Client: My target is an acyl carrier protein from Eubacteriales, possibly just one domain of it, and my binder is a nanobody.

Target sequence: MERLLLESMADILETEVEKLNLETEFKTEEYDWDSLKGYAILVMLEEEFQVEMPVDDFIEAKKIQDLFNYIHTHTDR

Starting nanobody: QVQLVESGGGLVQAGGSLRLSCAASGFLSSIRILYWYRQAPGKEREWVAAILVSKGVTEYADSVKGRFTISRDNAKNTVYLQMNSLKPEDTAVYYCYVFKGEEYWGQGTQVTVSA

Predicted complex (target, then binder):
């Protein structure tokens, strides 16, 4: 679960997976953050992890850990 | 891994139209975001447009909004850039770009817009 999340985030953020970890703040200038990348993450969560993260929860997310915690809490797998 | 091949460039008069194609080797469905960039002689490569492939959500640079449209054909593993109302300042080599573990750039296709 963690590795798949980090690999998927690396592609969306356009970086090497080895540079990411759960403490990474993904909504920053380093990753040229924009709304399209936000959309891509929400789609990735639904397609790869079968979770629908509400927009309000996503707005509050800052670190990849927040996404990981949401997946873990909202999946029975 | 990913191979990108652009086509459809050429010479067109100002006000004209061209449609560029970006054919992706393998499955387009494995690509999350596909970008179009362009580079005019002596200038830095600049972002033009992007598409979230699975949902068809698009974004455009201000300089091309209302004139350029991205679309996709998943059956052909191809993304298109329809360019209308072309201006001489649109003259550039156009590249499609994907990040999948690393950067993948196409070879580029030349677009020349004459006054």
């Amino acid at each position: 679960m963690e590795r798949l999340l980090l690999e998927s985030m690396a592609d969306i953020l356009e970086t090497e997976v080895e540079k990411l970890n759960l403490e990474t703040e993904f909504k920053t200038e380093e990753y040229d953050w924009d709304s399209l990348k936000g959309y891509a993450i929400l789609v990735m969560l639904e397609e790869e992890f079968q979770v629908e993260m509400p927009v309000d929860d996503f707005i509050e997310a800052k670190k990849i850990q927040d996404l990981f915690n949401y997946i873990h809490t909202h999946t029975d797998r | 891994q990913v191979q990108l091949v652009e086509s459809g460039g050429g010479l067109v008069q100002a006000g004209g139209s061209l449609r560029l194609s970006c054919a992706a080797s393998g499955f387009l469905s494995s690509i999350r975001i596909l970008y179009w960039y362009r580079q005019a002689p002596g200038k830095e490569r600049e972002w033009v447009a992007a598409i979230l492939v699975s949902k068809g959500v698009t974004e455009y640079a201000d300089s091309v909004k209302g004139r350029f449209t991205i679309s996709r054909d998943n059956a052909k593993n191809t993304v298109y850039l329809q360019m209308n109302s072309l201006k001489p300042e649109d003259t550039a080599v156009y590249y499609c770009y994907v990040f999948k573990g690393e950067e993948y750039w196409g070879q580029g296709t030349q677009v020349t817009v004459s006054a």

Where do they meet?

Consultant: On a largely helical surface of the target, with acidic Asp11, Glu14 and Glu48 beside a hydrophobic patch of Leu36, Tyr39, Ala40 and Val43. All three of the nanobody's CDR loops touch it. I number each chain sequentially, without an antibody scheme. The structures are models, so every effect on binding is a prediction rather than a measurement.

Client: Each variant changes the parent, meaning the best nanobody so far. What does V53I+T58A do?

Consultant: Predicted affinity is essentially unchanged. Neither CDR2 position touches the target steadily, before or after, although the binder's Lys55 gains a contact with the target's Tyr39. The starting design remains the parent.

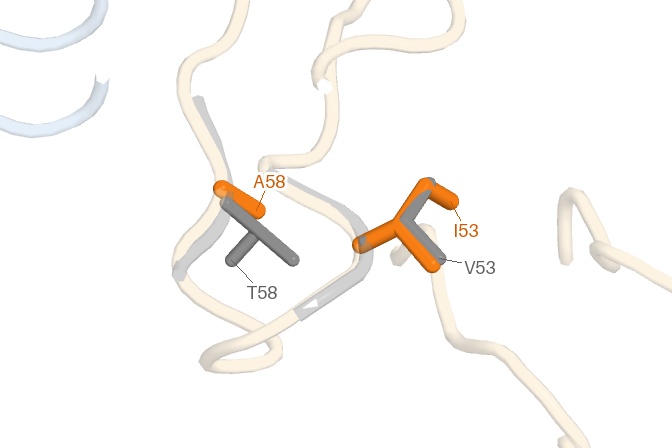
V53I and T58A appear with no target residue near enough to draw; close-ups show old side chains in gray, new ones in orange and target residues in blue. Dashes in these pictures mark polar contacts in a single prediction; the text counts only contacts that most of the models share.

Client: And S54V+F99K?

Consultant: Computed binding goes down sharply, and no reliable pose emerges. Ser54 in CDR2 only grazes the target, whereas Phe99 in CDR3 lies against its Asp11, Glu14 and Thr15. Losing that ring is the likelier cause, even though lysine's charge might seem to suit those acids.

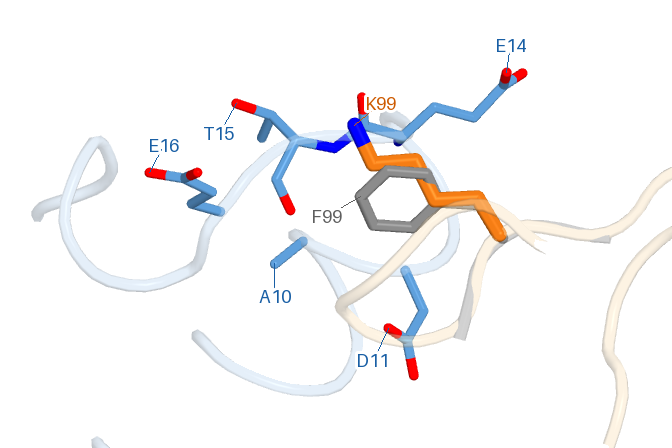
F99K is overlaid on the parent's pose near target Asp11, Glu14 and Thr15.

Client: How does L52P+Y97M fare?

Consultant: It ranks lower, and the pose shifts. In CDR2, Leu52 rests on the target's Tyr39 and Ala40, while proline meets Tyr39 and Val43. In CDR3, methionine cannot replace Tyr97's hydrogen bond to the target's Glu14, and the binder's Tyr35 loses that glutamate too. New hydrophobic contacts from CDR1 apparently fail to compensate.

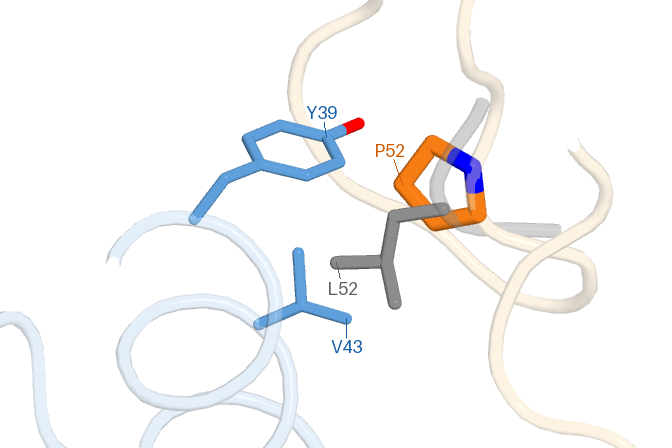
L52P is shown by target Tyr39 and Val43, with the parent overlaid on the variant's pose.

Client: What about I33F+K100R?

Consultant: The pair is predicted to diminish binding greatly, leaving the nanobody without a dependable placement. In the parent, Ile33 of CDR1 sits against the target's Ala40, and Lys100 of CDR3 forms a salt bridge with its Asp11. Arginine keeps the charge, so I suspect phenylalanine fits poorly, though the two effects are not separated.

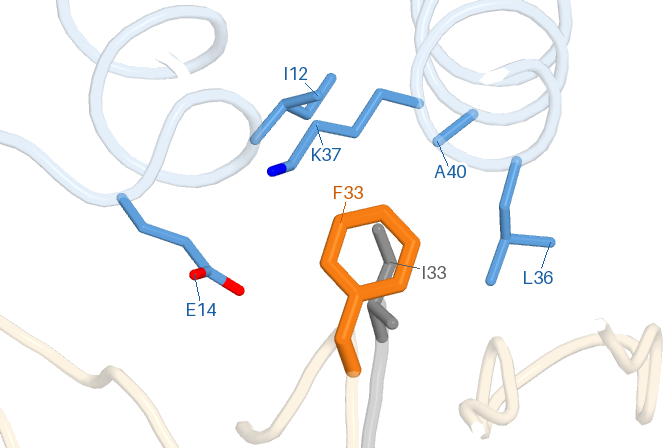
I33F is shown among target Ile12, Leu36, Lys37 and Ala40.

Client: What happens with E59Q+Y97F?

Consultant: Computed binding holds about level, so the parent stays. At CDR2 position 59, glutamine keeps glutamate's hydrogen bond to the target's Ser35 and its contact with Leu36, suggesting the charge is unnecessary. Phe97, lacking a hydroxyl, merely brushes the target's Glu14, so that hydrogen bond seems dispensable here.

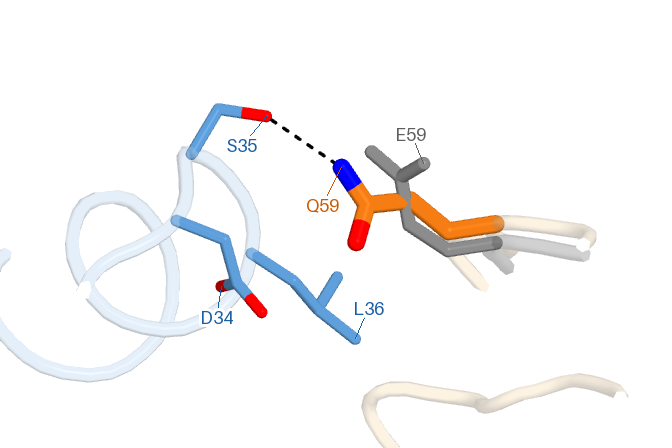
E59Q is shown beside target Asp34, Ser35 and Leu36.

Client: And R32H+E59I?

Consultant: It ranks about even with the parent and is not kept. Arg32 in CDR1 forms salt bridges with the target's Asp11 and Glu48 and a hydrogen bond with Ser8. Histidine gives these up, resting on the target's Ile12 and Met44. Ile59 retains the target's Leu36 but loses Ser35. Nonpolar packing may offset the missing polar bonds.

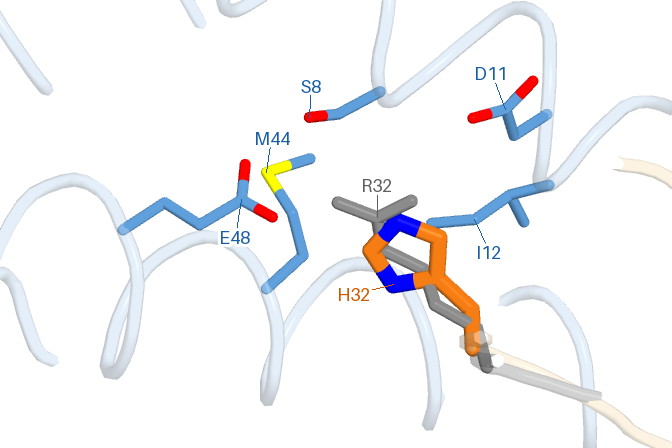
R32H is shown with target Ser8, Asp11, Ile12, Met44 and Glu48.

Client: What does R32G+I33M give?

Consultant: Predicted affinity decreases steeply, with no trustworthy pose. Glycine removes the side chain that both arginine and histidine lay against the target's Ile12, and it may loosen CDR1. Methionine replaces the branched isoleucine on the target's Ala40 with a longer, flexible chain. Either could be responsible.

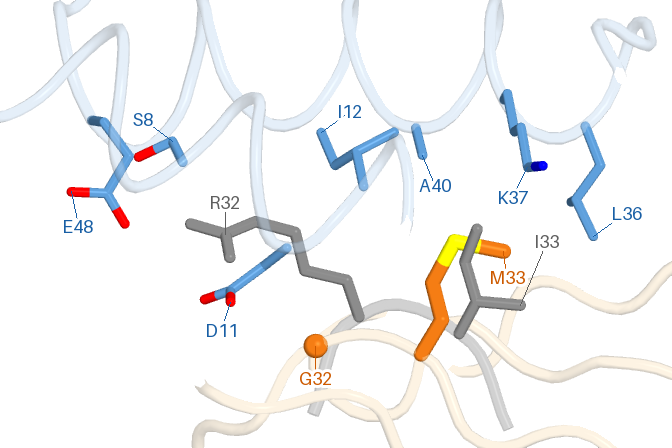
R32G and I33M are shown near target Asp11, Ile12, Ala40 and Glu48.

Client: How about Y35F+A50V?

Consultant: This variant ranks far lower, and its position on the target is uncertain. Phenylalanine lacks the hydroxyl through which Tyr35 in CDR1 bonds to the target's Glu14. Ala50 in CDR2 only skims the target's Leu36, but valine's extra bulk could crowd its surroundings.

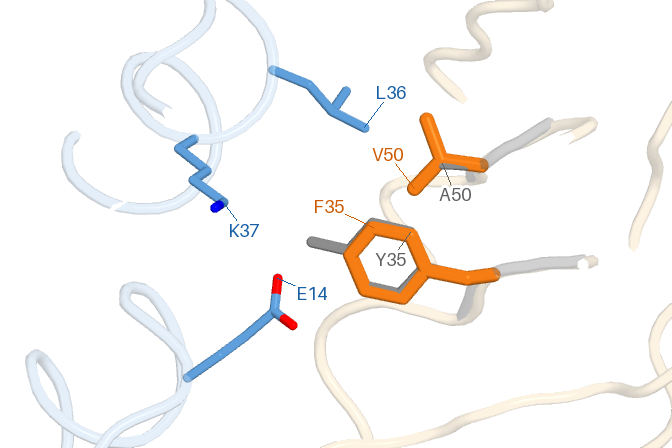
Y35F and A50V are overlaid on the parent's pose near target Glu14, Leu36 and Lys37.

Client: And Y35F+F99M?

Consultant: Computed binding goes down, though a pose survives. Phe35 still touches the target's Glu14, and Met99 covers the same target residues as phenylalanine. However, the binder's Tyr35 and Tyr97 hydrogen bonds to Glu14 disappear, as does its Lys100 salt bridge to Asp11. A new bond from the binder's Tyr37 to Glu14 seems insufficient. Since Phe35 can keep a pose, Val50 probably contributes to the previous result.

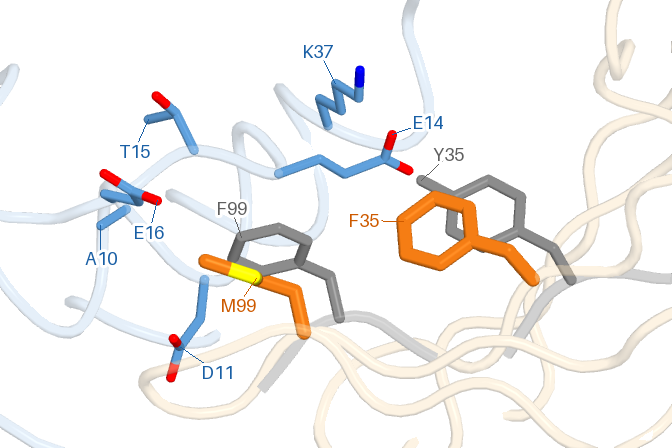
F99M and Y35F are shown with target Asp11, Glu14, Thr15 and Lys37.

Client: What is the prediction for I33L+L52N?

Consultant: A large decrease in predicted affinity, without a convincing pose. Asparagine puts a polar amide where Leu52 covers the target's Tyr39 and Ala40. Leucine at 33 stays hydrophobic but moves the branch point, which may spoil the fit against Ala40.

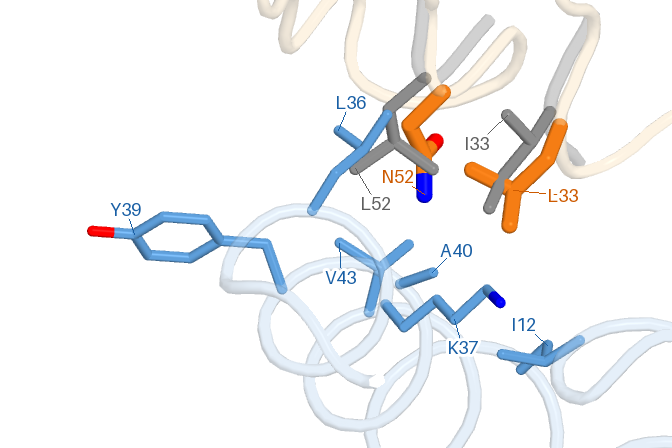
I33L and L52N are shown facing target Leu36, Tyr39, Ala40 and Val43.

Client: What about F99Y+E102R?

Consultant: It is predicted to boost binding and becomes the parent. Tyr99 keeps the ring contacts and adds hydrogen bonding to the target's backbone at Thr15 and Glu16. Position 102, also in CDR3, makes no lasting contact either way, but a positive charge may suit this acidic target. Both could contribute.

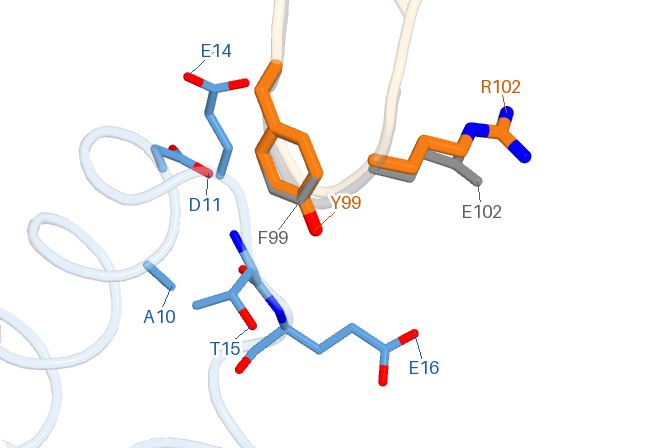
F99Y and E102R are shown with target Asp11, Glu14, Thr15 and Glu16.

Client: How does K55R+G101R compare with that parent?

Consultant: Computed binding goes up, and both substitutions carry forward. In CDR2, Arg55 keeps lysine's contact with the target's Val43 and adds a salt bridge to Glu46. In CDR3, Arg101 preserves glycine's backbone hydrogen bond to the target's Asp11. The new bridge is the visible gain, although the added charge at 101 may also help.

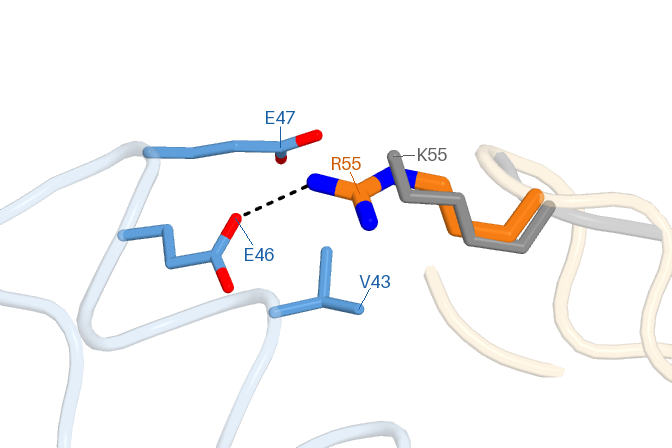
K55R is shown beside target Val43, Glu46 and Glu47.

Client: And Y35L+Y99D?

Consultant: Predicted affinity decreases drastically, and the model cannot settle on a pose. Leucine cannot hydrogen bond to the target's Glu14 as Tyr35 does. Aspartate removes Tyr99's ring and would put a negative charge near the target's Asp11, Glu14 and Glu16, where repulsion is likely.

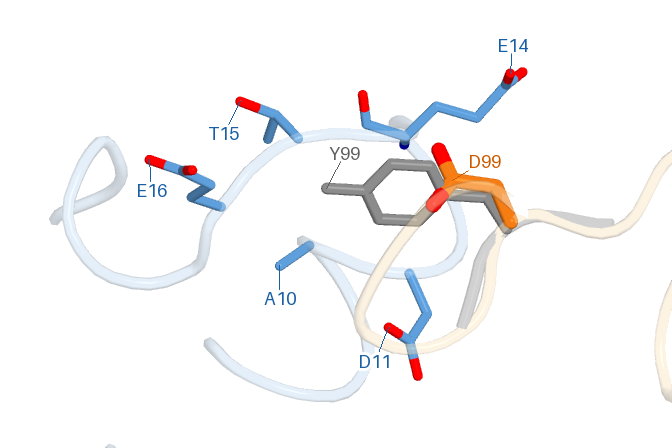
Y99D is overlaid on the parent's pose near target Asp11, Glu14 and Glu16.

Client: What does A50Y+Y99L do?

Consultant: It ranks much lower, with no credible pose. Leu99 lacks both the flat ring and the hydroxyl that reaches the target's backbone. Tyrosine may also be too large for Ala50's place near the target's Leu36.

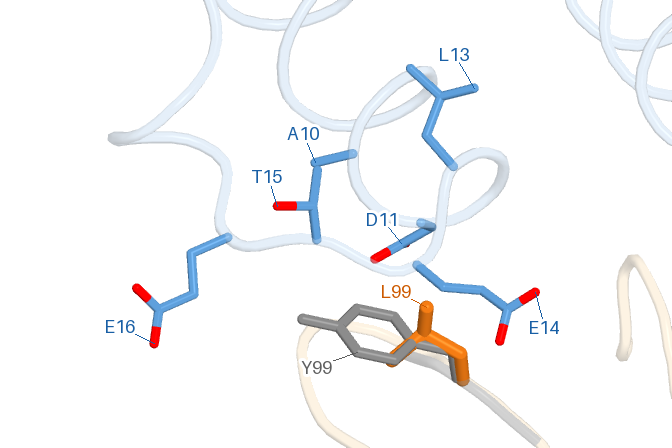
Y99L is overlaid on the parent's pose near target Glu14, Thr15 and Glu16.

Client: And E59L+Y99I?

Consultant: Computed binding goes down heavily, and the placement is again unresolved. Leucine forfeits Glu59's hydrogen bond to the target's Ser35, but the earlier Ile59 variant does so without an overall penalty. That points to Ile99, which probably cannot match tyrosine's fit along the target's Asp11, Glu14 and Thr15.

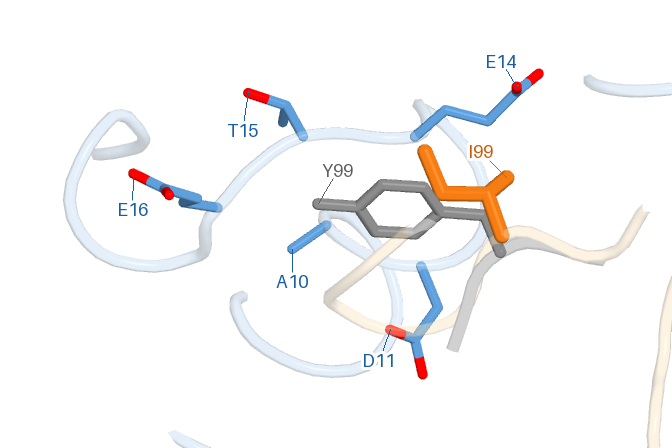
Y99I is overlaid on the parent's pose near target Asp11, Glu14 and Thr15.

Client: How does S54R+R55V come out?

Consultant: Predicted affinity hardly moves, so the parent stands. Val55 still touches the target's Val43 but loses Glu46, while Arg54 turns serine's glancing contact into a salt bridge with the target's Glu47. One bridge may stand in for the other. The binder's Arg32 also trades the target's Ser8 and Asp11 for Met44.

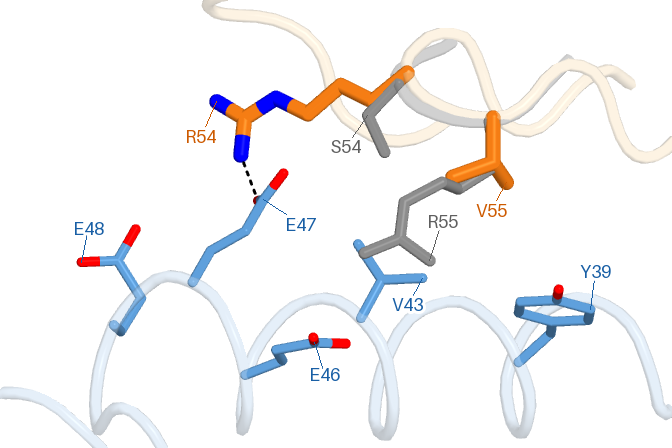
S54R and R55V are shown with target Val43, Glu46 and Glu47.

Client: What about Y35R+E59T?

Consultant: This pair ranks higher and becomes the parent. Arg35 replaces tyrosine's hydrogen bond with salt bridges to the target's Glu14 and Asp34. Thr59 keeps the target's Leu36 but loses Ser35, and the binder's Arg32 lets go of the target's Ser8. The bridges plausibly outweigh these losses and the like charge of the target's nearby Lys37, though neither substitution appears alone.

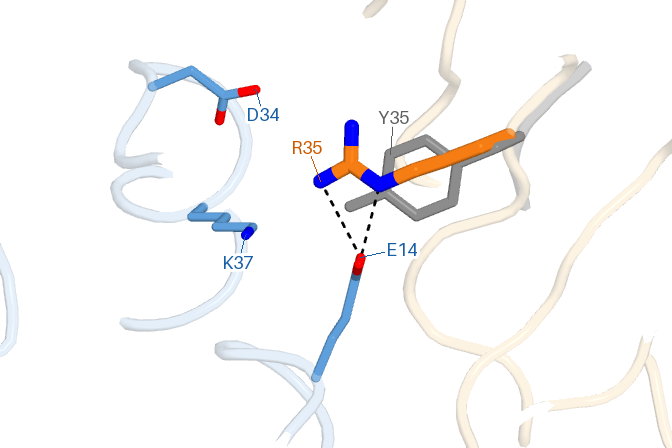
Y35R is shown among target Glu14, Asp34 and Lys37.

Client: And R55W+Y97R?

Consultant: It is predicted to diminish binding, so neither substitution is kept. Trp55 lies against the target's Tyr39 and Val43 but gives up the Glu46 bridge. Arg97 forms a salt bridge with the target's Glu14 in place of tyrosine's hydrogen bond and packing. Because the binder's Arg35 already pairs with that glutamate, another positive charge may add little.

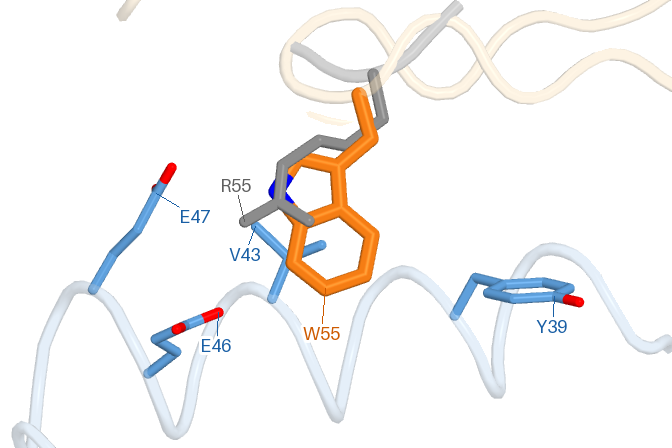
R55W is shown beside target Tyr39, Val43 and Glu46.

Client: Which design is best overall?

Consultant: The one carrying Y35R+K55R+E59T+F99Y+G101R+E102R. Its predicted affinity is far above that of the start, and its interface is modeled with confidence.

Final nanobody: QVQLVESGGGLVQAGGSLRLSCAASGFLSSIRILRWYRQAPGKEREWVAAILVSRGVTTYADSVKGRFTISRDNAKNTVYLQMNSLKPEDTAVYYCYVYKRREYWGQGTQVTVSA

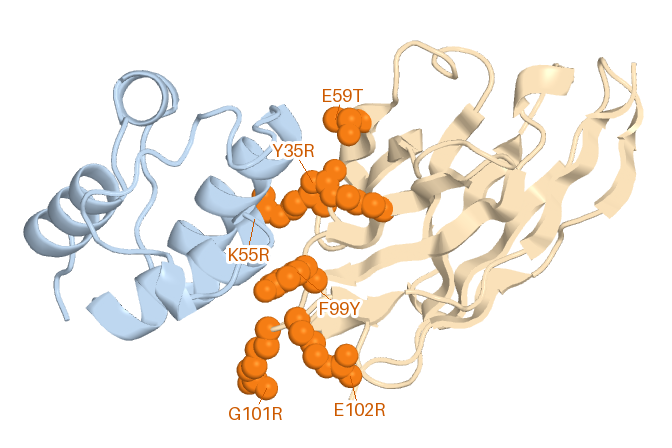
The whole final complex shows the target in pale blue, the binder in pale orange and side chains that differ from the start as orange spheres.

Client: So what does this target want from a binder?

Consultant: The predictions favor positive charges around a hydrophobic center. Binder arginines at 32, 35 and 55 pair with the target's Asp11 and Glu48, Glu14 and Asp34, and Glu46, respectively, though a variant with His32 holds level. The binder's Ile33, Leu52 and Val57 cover the target's Leu36, Tyr39 and Ala40. Position 99 favors an aromatic ring, with tyrosine also reaching the target's backbone, and a ring suits 97 beside the target's Glu14. Position 59 accepts several side chains that touch the target's Leu36.

They argue against replacing Ile33 or Leu52, enlarging Ala50, putting glycine at 32, leaving 35 unable to bond with the target's Glu14, or making 99 charged or aliphatic. All these substitutions come in pairs, so the firmest warnings are the recurring ones: keep isoleucine at 33 and a ring at 99.